Q: The target is a bacterial YjbQ family protein: MGELLHVRTTATKEVVDLTDRVQTIVRQAKMKEGLCCLFVSHTTAGLTTGEIGEGTEEDFLQIVEQIIPRIRFRHAHDPSHAWSHMAASLLGPSLAIPVSSGKLALGTWQSVMLVELDGPRERTIHCMLYPERQL

The starting nanobody, numbered sequentially along its chain, is: QVQLVESGGGLVQAGGSLRLSCAASGSIFGKYFMGWYRQAPGKQRELVAAIFDDGIWLYADSVKGRFTISRDNAKNTVYLQMNSLKPGDTAVYYCNLDVTTRDGAVDYWGQGTQVTVSS

The predicted pose of the binder on its target:
């Protein structure tokens, strides 16, 4: 089943940079070529890629807040959290990242981001590695 | 130069508990990954549990719910609390410290501590 990453987030909305942690997992597994799949098993956090640094991740969170409207949610049981469920669904819960020469095949400015939308919480991310079959 | 000293192994009956510790002597500069691997006779060394410098942690699926990793930052020490031990947990447990610098990663390994779980 792979490995489980555990992250304790510290703010209501937060971007956590997972890039180096995932790269360490790939290196420790000695995988040279293949696919790294990440899945966050929560309904109020998402996974995506983007630039981190110089306030870019704060700008990202503001944009998410602006483009996902606060509408009249029909979920009467927990309407204060309905927005974060919708936002997490729109961001998506998974990433599939190629591995080449033992490294995640990310662009220069591309970081692996856990996006917390209803923190602080402990978040679990599945990390599954699929080696390419060598001939 | 960093040295790792493991302790806490030994013989225990199935269902029992042990607590391993690993102290790093010396200064750790950089991002790091510190934790435990184990190797049973005739098998490959496998990851058990680890913690990163920023407090993110991980477990192998095989020990989830039974083992707990923790860290004392003041002592540069990680601990592995092993509960509900099974004979299949019998192995030499190695502390590992993986430090990432601008020039790459450097691995440090302890000498290992034997854990034996009798039925």
């Amino acid at each position: 089943m792979g490995e489980l990453l555990h992250v304790r987030t510290t703010a209501t909305k937060e971007v956590v940079d997972l890039t180096d942690r995932v790269q360490t997992i790939v290196r420790q597994a000695k995988m040279k070529e293949g696919l790294c799949c990440l899945f966050v098993s929560h309904t109020t956090a998402g996974l995506t890629t983007g630039e981190i640094g110089e306030g870019t991740e704060e700008d990202f969170l503001q944009i998410v807040e602006q483009i996902i409207p606060r509408i009249r949610f029909r979920h009467a049981h927990d309407p204060s959290h309905a927005w974060s469920h919708m936002a997490a669904s729109l961001l998506g819960p998974s990433l599939a990242i190629p591995v080449s020469s033992g490294k995640l095949a990310l662009g220069t400015w591309q970081s692996v981001m856990l996006v917390e939308l209803d923190g602080p919480r402990e978040r679990t991310i599945h990390c599954m590695l699929y080696p390419e079959r060598q001939l | 130069q960093v040295q790792l000293v493991e302790s806490g192994g030994g013989l225990v009956q199935a269902g029992g508990s042990l607590r391993l510790s690993c102290a790093a002597s010396g200064s750790i500069f950089g991002k790091y990954f510190m934790g435990w691997y184990r190797q049973a006779p005739g098998k490959q060394r496998e990851l058990v549990a680890a913690i990163f410098d920023d407090g993110i942690w991980l477990y192998a699926d095989s020990v989830k719910g039974r083992f707990t990793i923790s860290r004392d930052n003041a002592k540069n020490t990680v601990y592995l609390q092993m509960n509900s031990l099974k004979p299949g947990d019998t192995a030499v447990y190695y502390c590992n410290l993986d430090v990432t610098t601008r020039d790459g990663a450097v691995d440090y390994w302890g000498q290992g501590t034997q854990v034996t779980v009798s039925s």

A: Every statement about binding here rests on a prediction, with structures and outcomes alike computed rather than measured.

Q: What does D to S at position 53, in the binder's CDR2, do?

A: Predicted binding is about the same. Neither aspartate nor serine makes a lasting contact with the target, which may be why losing the charge matters so little. D53 stays.

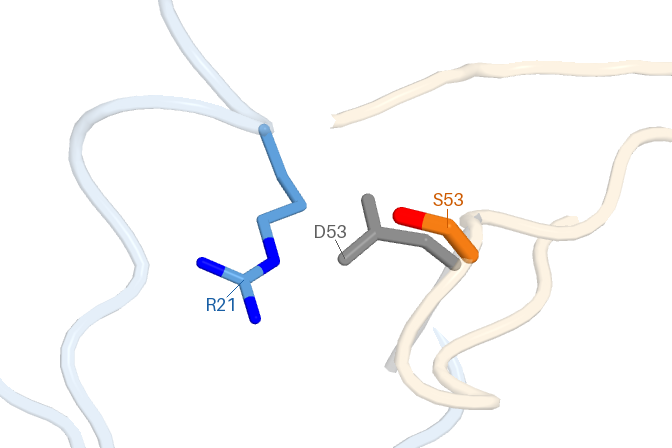
D to S at position 53 near target R21, with the old side chain gray, the new one orange and the target blue. Here and below, any dashes link polar atoms that lie close in one sampled model; a bond that most other predictions lack is treated as absent in the text.

Q: And W to S at position 57, in the same loop?

A: Predicted affinity falls sharply, so W57 is kept. The tryptophan lies against target H6 and E122, and its backbone hydrogen-bonds to that of H6. The serine mutant has no reliable placement. Serine could make the same backbone bond, so the large ring probably helps hold this segment in position.

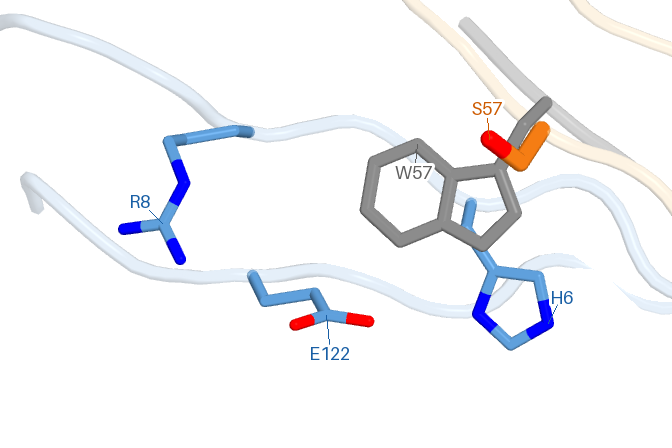
W to S at position 57, overlaid on the earlier pose, with target H6, R8 and E122.

Q: How about D to S at position 54 of CDR2?

A: This is predicted to destabilize the complex greatly. Binder D54 forms a salt bridge with R21 on the target's helix, and with neutral serine the binding arrangement becomes uncertain. Unlike its neighbor at 53, this aspartate has a charged partner and appears to be an anchor.

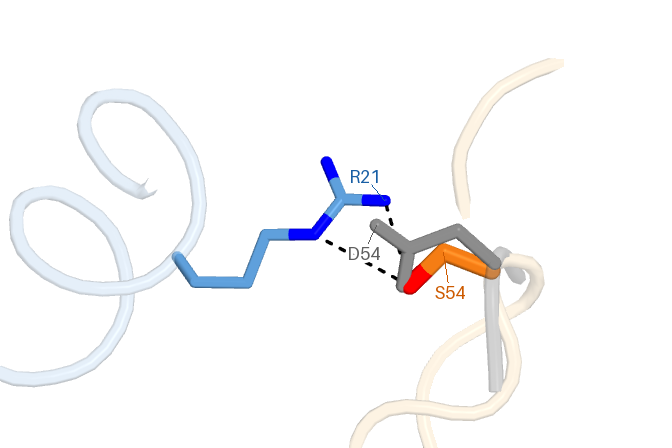
D to S at position 54, with target R21.

Q: What happens with Y to F at position 59, also in CDR2?

A: The mutant comes out level in the prediction, and Y59 stays. Tyrosine rests against target H6, whereas phenylalanine shows a backbone hydrogen bond with the backbone of target L4. The tyrosine hydroxyl seems to add little.

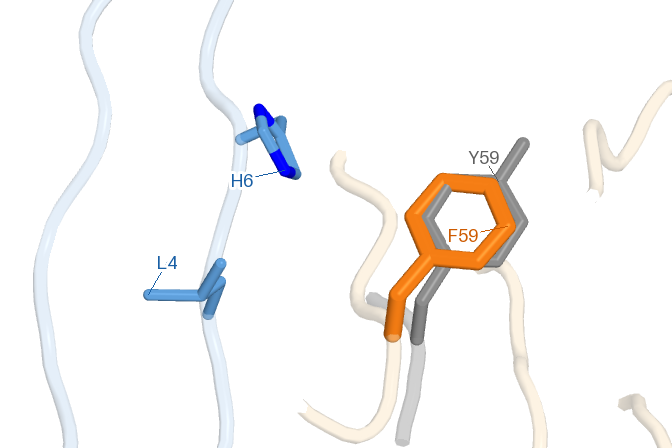
Y to F at position 59, with target L4 and H6.

Q: What about T to S at position 100, in CDR3?

A: Predicted affinity hardly moves. Both residues only graze target R27, so threonine's extra methyl group probably has little to do. The starting sequence is still the best design so far.

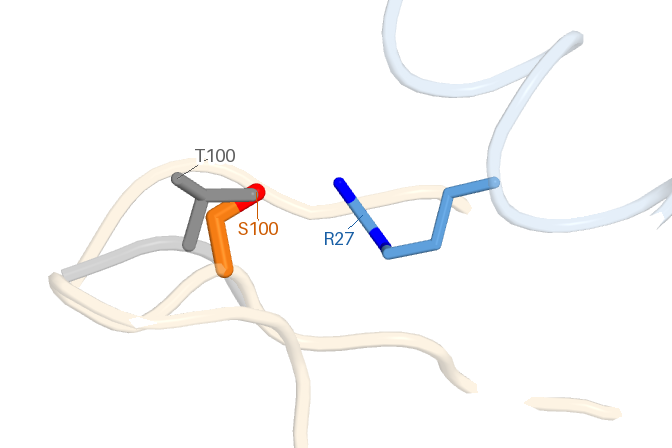
T to S at position 100, with target R27.

Q: Back in CDR2, what does I to W at position 56 do?

A: Predicted binding is weaker. Isoleucine sits against target L5 and V7 on a strand and R21 on the helix. Tryptophan keeps V7 and R21 and reaches target V16 and L18, but loses L5. Its rigid bulk may fit this largely hydrophobic patch poorly despite the longer reach.

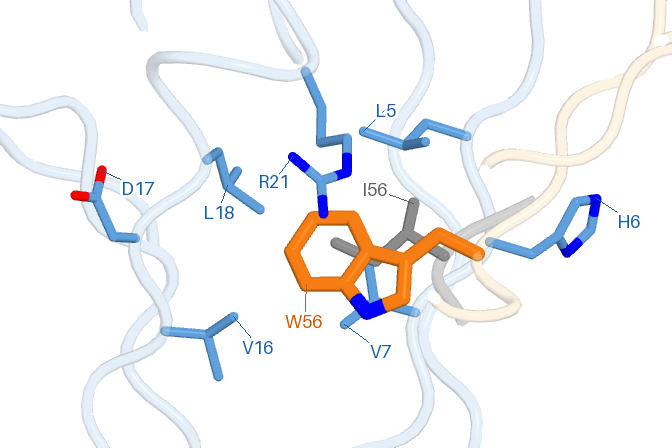
I to W at position 56, with target residues including L5, V7, V16, L18 and R21.

Q: And I to Y at position 56?

A: That mutant comes out far behind in the prediction. Isoleucine's packing against target L5, V7 and R21 gives way to an uncertain pose. As with tryptophan, a stiff ring may be hard to accommodate, and burying a hydroxyl could add to the cost.

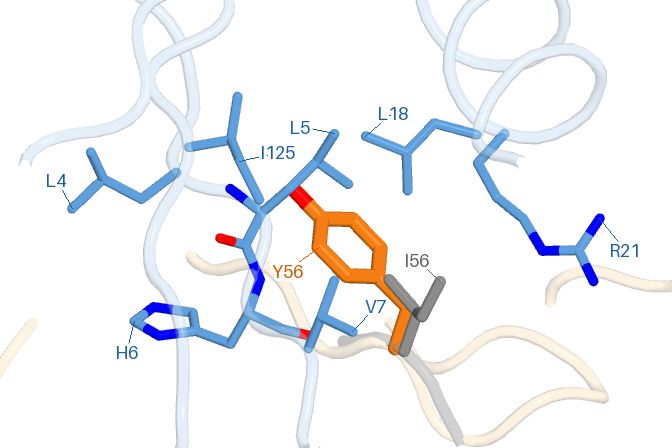
I to Y at position 56, overlaid on the earlier pose, with target residues including L5, V7, L18 and R21.

Q: What comes of F to S at position 52, in CDR2?

A: Predicted binding is much weaker. Binder F52 covers R21 and T24 on the target's helix, and the serine mutant cannot be placed with confidence. A small polar group presumably cannot replace the broad surface that the ring offers to the nonpolar parts of those side chains.

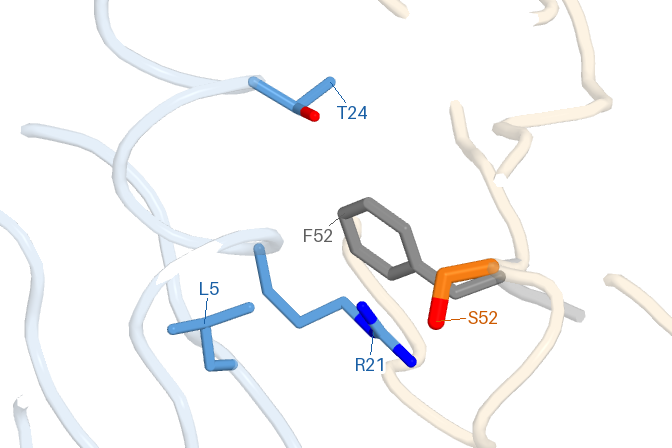
F to S at position 52, overlaid on the earlier pose, with target L5, R21 and T24.

Q: How does I to M at position 56 fare?

A: Predicted affinity rises, making this the best design so far. Methionine retains isoleucine's contacts with target L5, V7 and R21 and adds L18, while binder D54 now also packs against R21. Tryptophan reaches L18 too, so that contact alone is not enough. More likely, a flexible, unbranched chain fills the space in a way the rings cannot. M56 is carried forward.

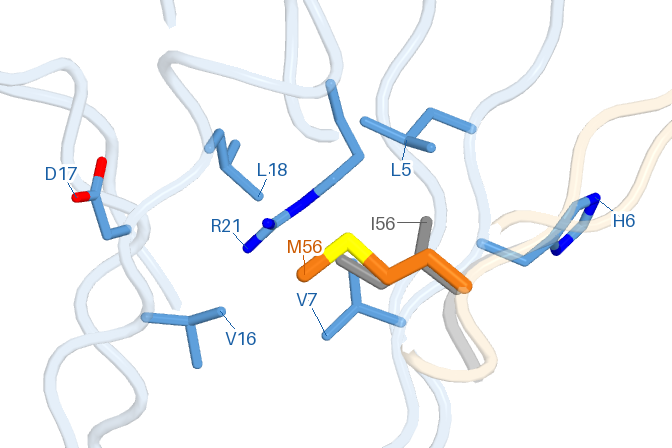
I to M at position 56, with target residues including L5, V7, L18 and R21.

Q: On that background, what about A to W at position 105, in CDR3?

A: Predicted binding is essentially unchanged, so A105 stays. Alanine only brushes target R27 in this design, while tryptophan lies against it. The contacts do not explain why the fuller packing brings no gain.

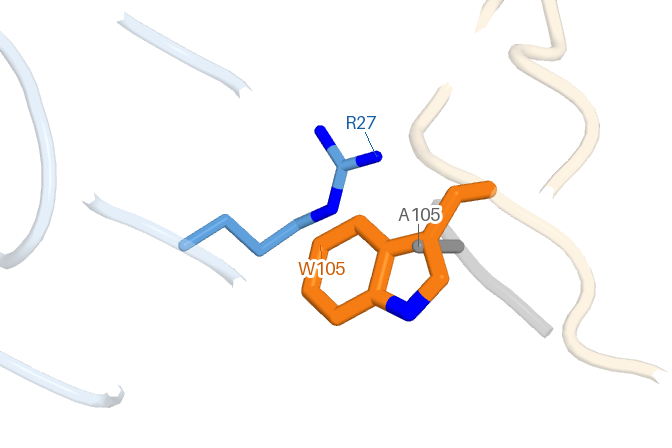
A to W at position 105, with target R27.

Q: What does L to N at position 58, in CDR2, do?

A: It is predicted to destabilize the complex severely. Binder L58 nestles against L5 on the target's strand and I25 on its helix, and no dependable pose emerges with asparagine. The two are similar in size, which suggests that a polar amide is ill suited to these hydrophobic neighbors.

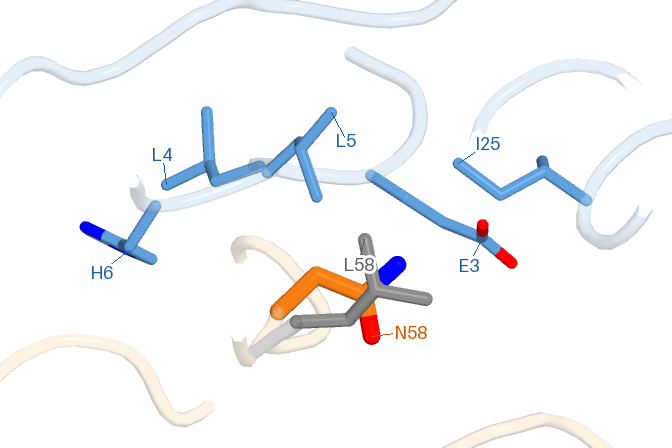
L to N at position 58, overlaid on the earlier pose, with target residues including L5 and I25.

Q: And L to A at position 58?

A: Predicted affinity falls steeply here too. Alanine loses target I25 and only skims L4 and L5. Taken with asparagine, this implies that the position needs both hydrophobic character and enough length. L58 is kept.

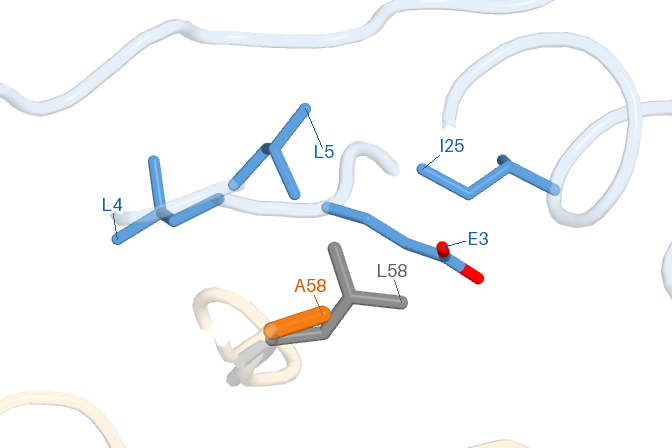
L to A at position 58, with target E3, L4, L5 and I25.

Q: How about D to E at position 98, in CDR3?

A: The prediction is roughly a tie, and D98 stays. Glutamate preserves both the salt bridge with target R27 and the hydrogen bond to Q28. The site apparently accepts a carboxylate at either length.

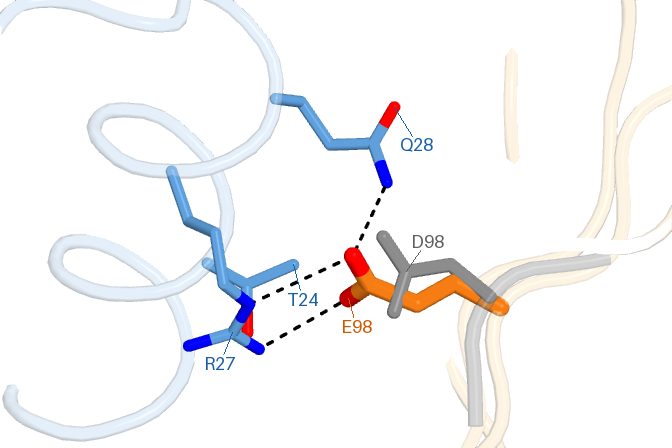
D to E at position 98, with target T24, R27 and Q28.

Q: What happens with F to E at position 33, in CDR1?

A: The mutant comes out behind in the prediction. Phenylalanine rests on target T24 and Q28, whereas glutamate forms salt bridges with target R27 and K32, with the binder in a different pose. The new charge pairs seem not to make up for the original packing and orientation, and F33 stays.

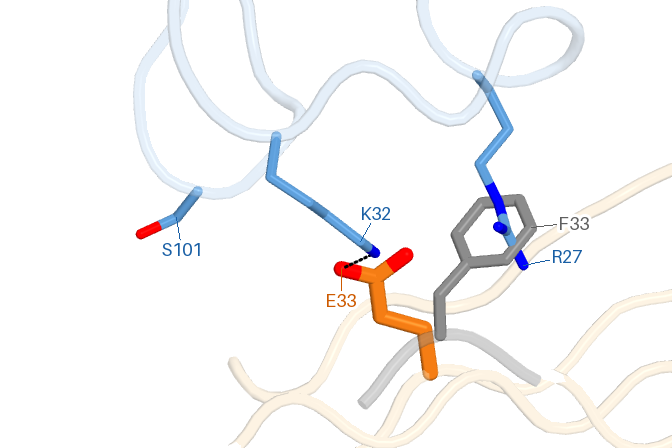
F to E at position 33, with the old binder overlaid on the new pose beside target R27, K32 and S101.

Q: What about Y to R at position 59?

A: Predicted affinity holds about steady, so the mutation is not kept. In the best design so far, Y59 pairs its backbone with that of target L4 and leans on H6. Arginine keeps only the backbone bond. Packing of binder D54 against target R21, and of binder W57 against target R8 and E122, also disappears at little apparent net cost.

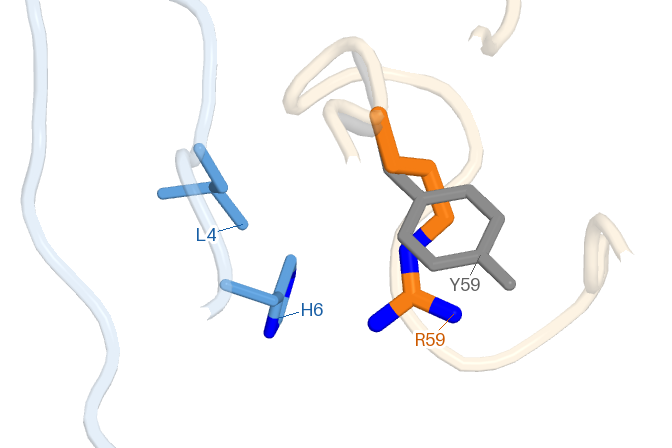
Y to R at position 59, with target L4 and H6.

Q: And Y to N at position 59?

A: Predicted binding is much stronger, and this becomes the best design so far. Asparagine keeps the backbone bond with target L4 and replaces ring packing on H6 with a hydrogen bond. Binder D54 and W57 lose the same packing as in the arginine mutant. Since phenylalanine and arginine bring no gain, the likely cause is the short amide's bond to H6 rather than the removal of tyrosine.

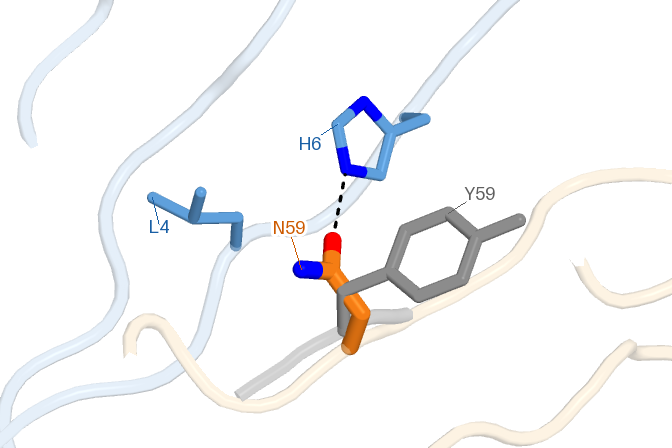
Y to N at position 59, with target L4 and H6.

Q: Which design is best overall?

A: The one combining I to M at position 56 with Y to N at position 59. It comes out far ahead of the start in the prediction, with a confidently modelled interface.

Its sequence is: QVQLVESGGGLVQAGGSLRLSCAASGSIFGKYFMGWYRQAPGKQRELVAAIFDDGMWLNADSVKGRFTISRDNAKNTVYLQMNSLKPGDTAVYYCNLDVTTRDGAVDYWGQGTQVTVSS

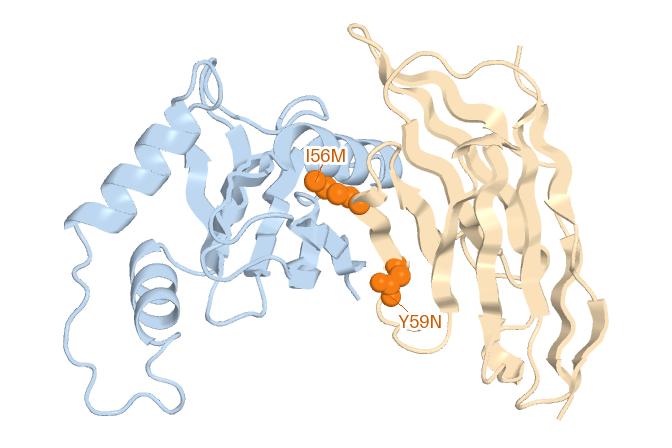
The whole final complex, with the target pale blue, the binder pale orange and binder M56 and N59 as orange spheres.

Q: What does this target want from a binder?

A: The predictions favor a CDR2 that spans the target's N-terminal strand and nearby helix, with the backbones of binder positions 57 and 59 pairing with target H6 and L4. Along this stretch they favor flexible, hydrophobic methionine at 56, a large aromatic at 57, a leucine-sized hydrophobe at 58 and a short amide at 59 that hydrogen-bonds to target H6.

Against the helix, they favor aromatic rings at binder positions 33 and 52 and an acid at 54 for target R21. Either acid at 98 can pair with target R27, and the mutations at 53, 100 and 105 make little difference.

They disfavor rigid aromatics at 56, a small or polar residue at 58, serine at 52, 54 or 57, and trading the ring at 33 for a negative charge.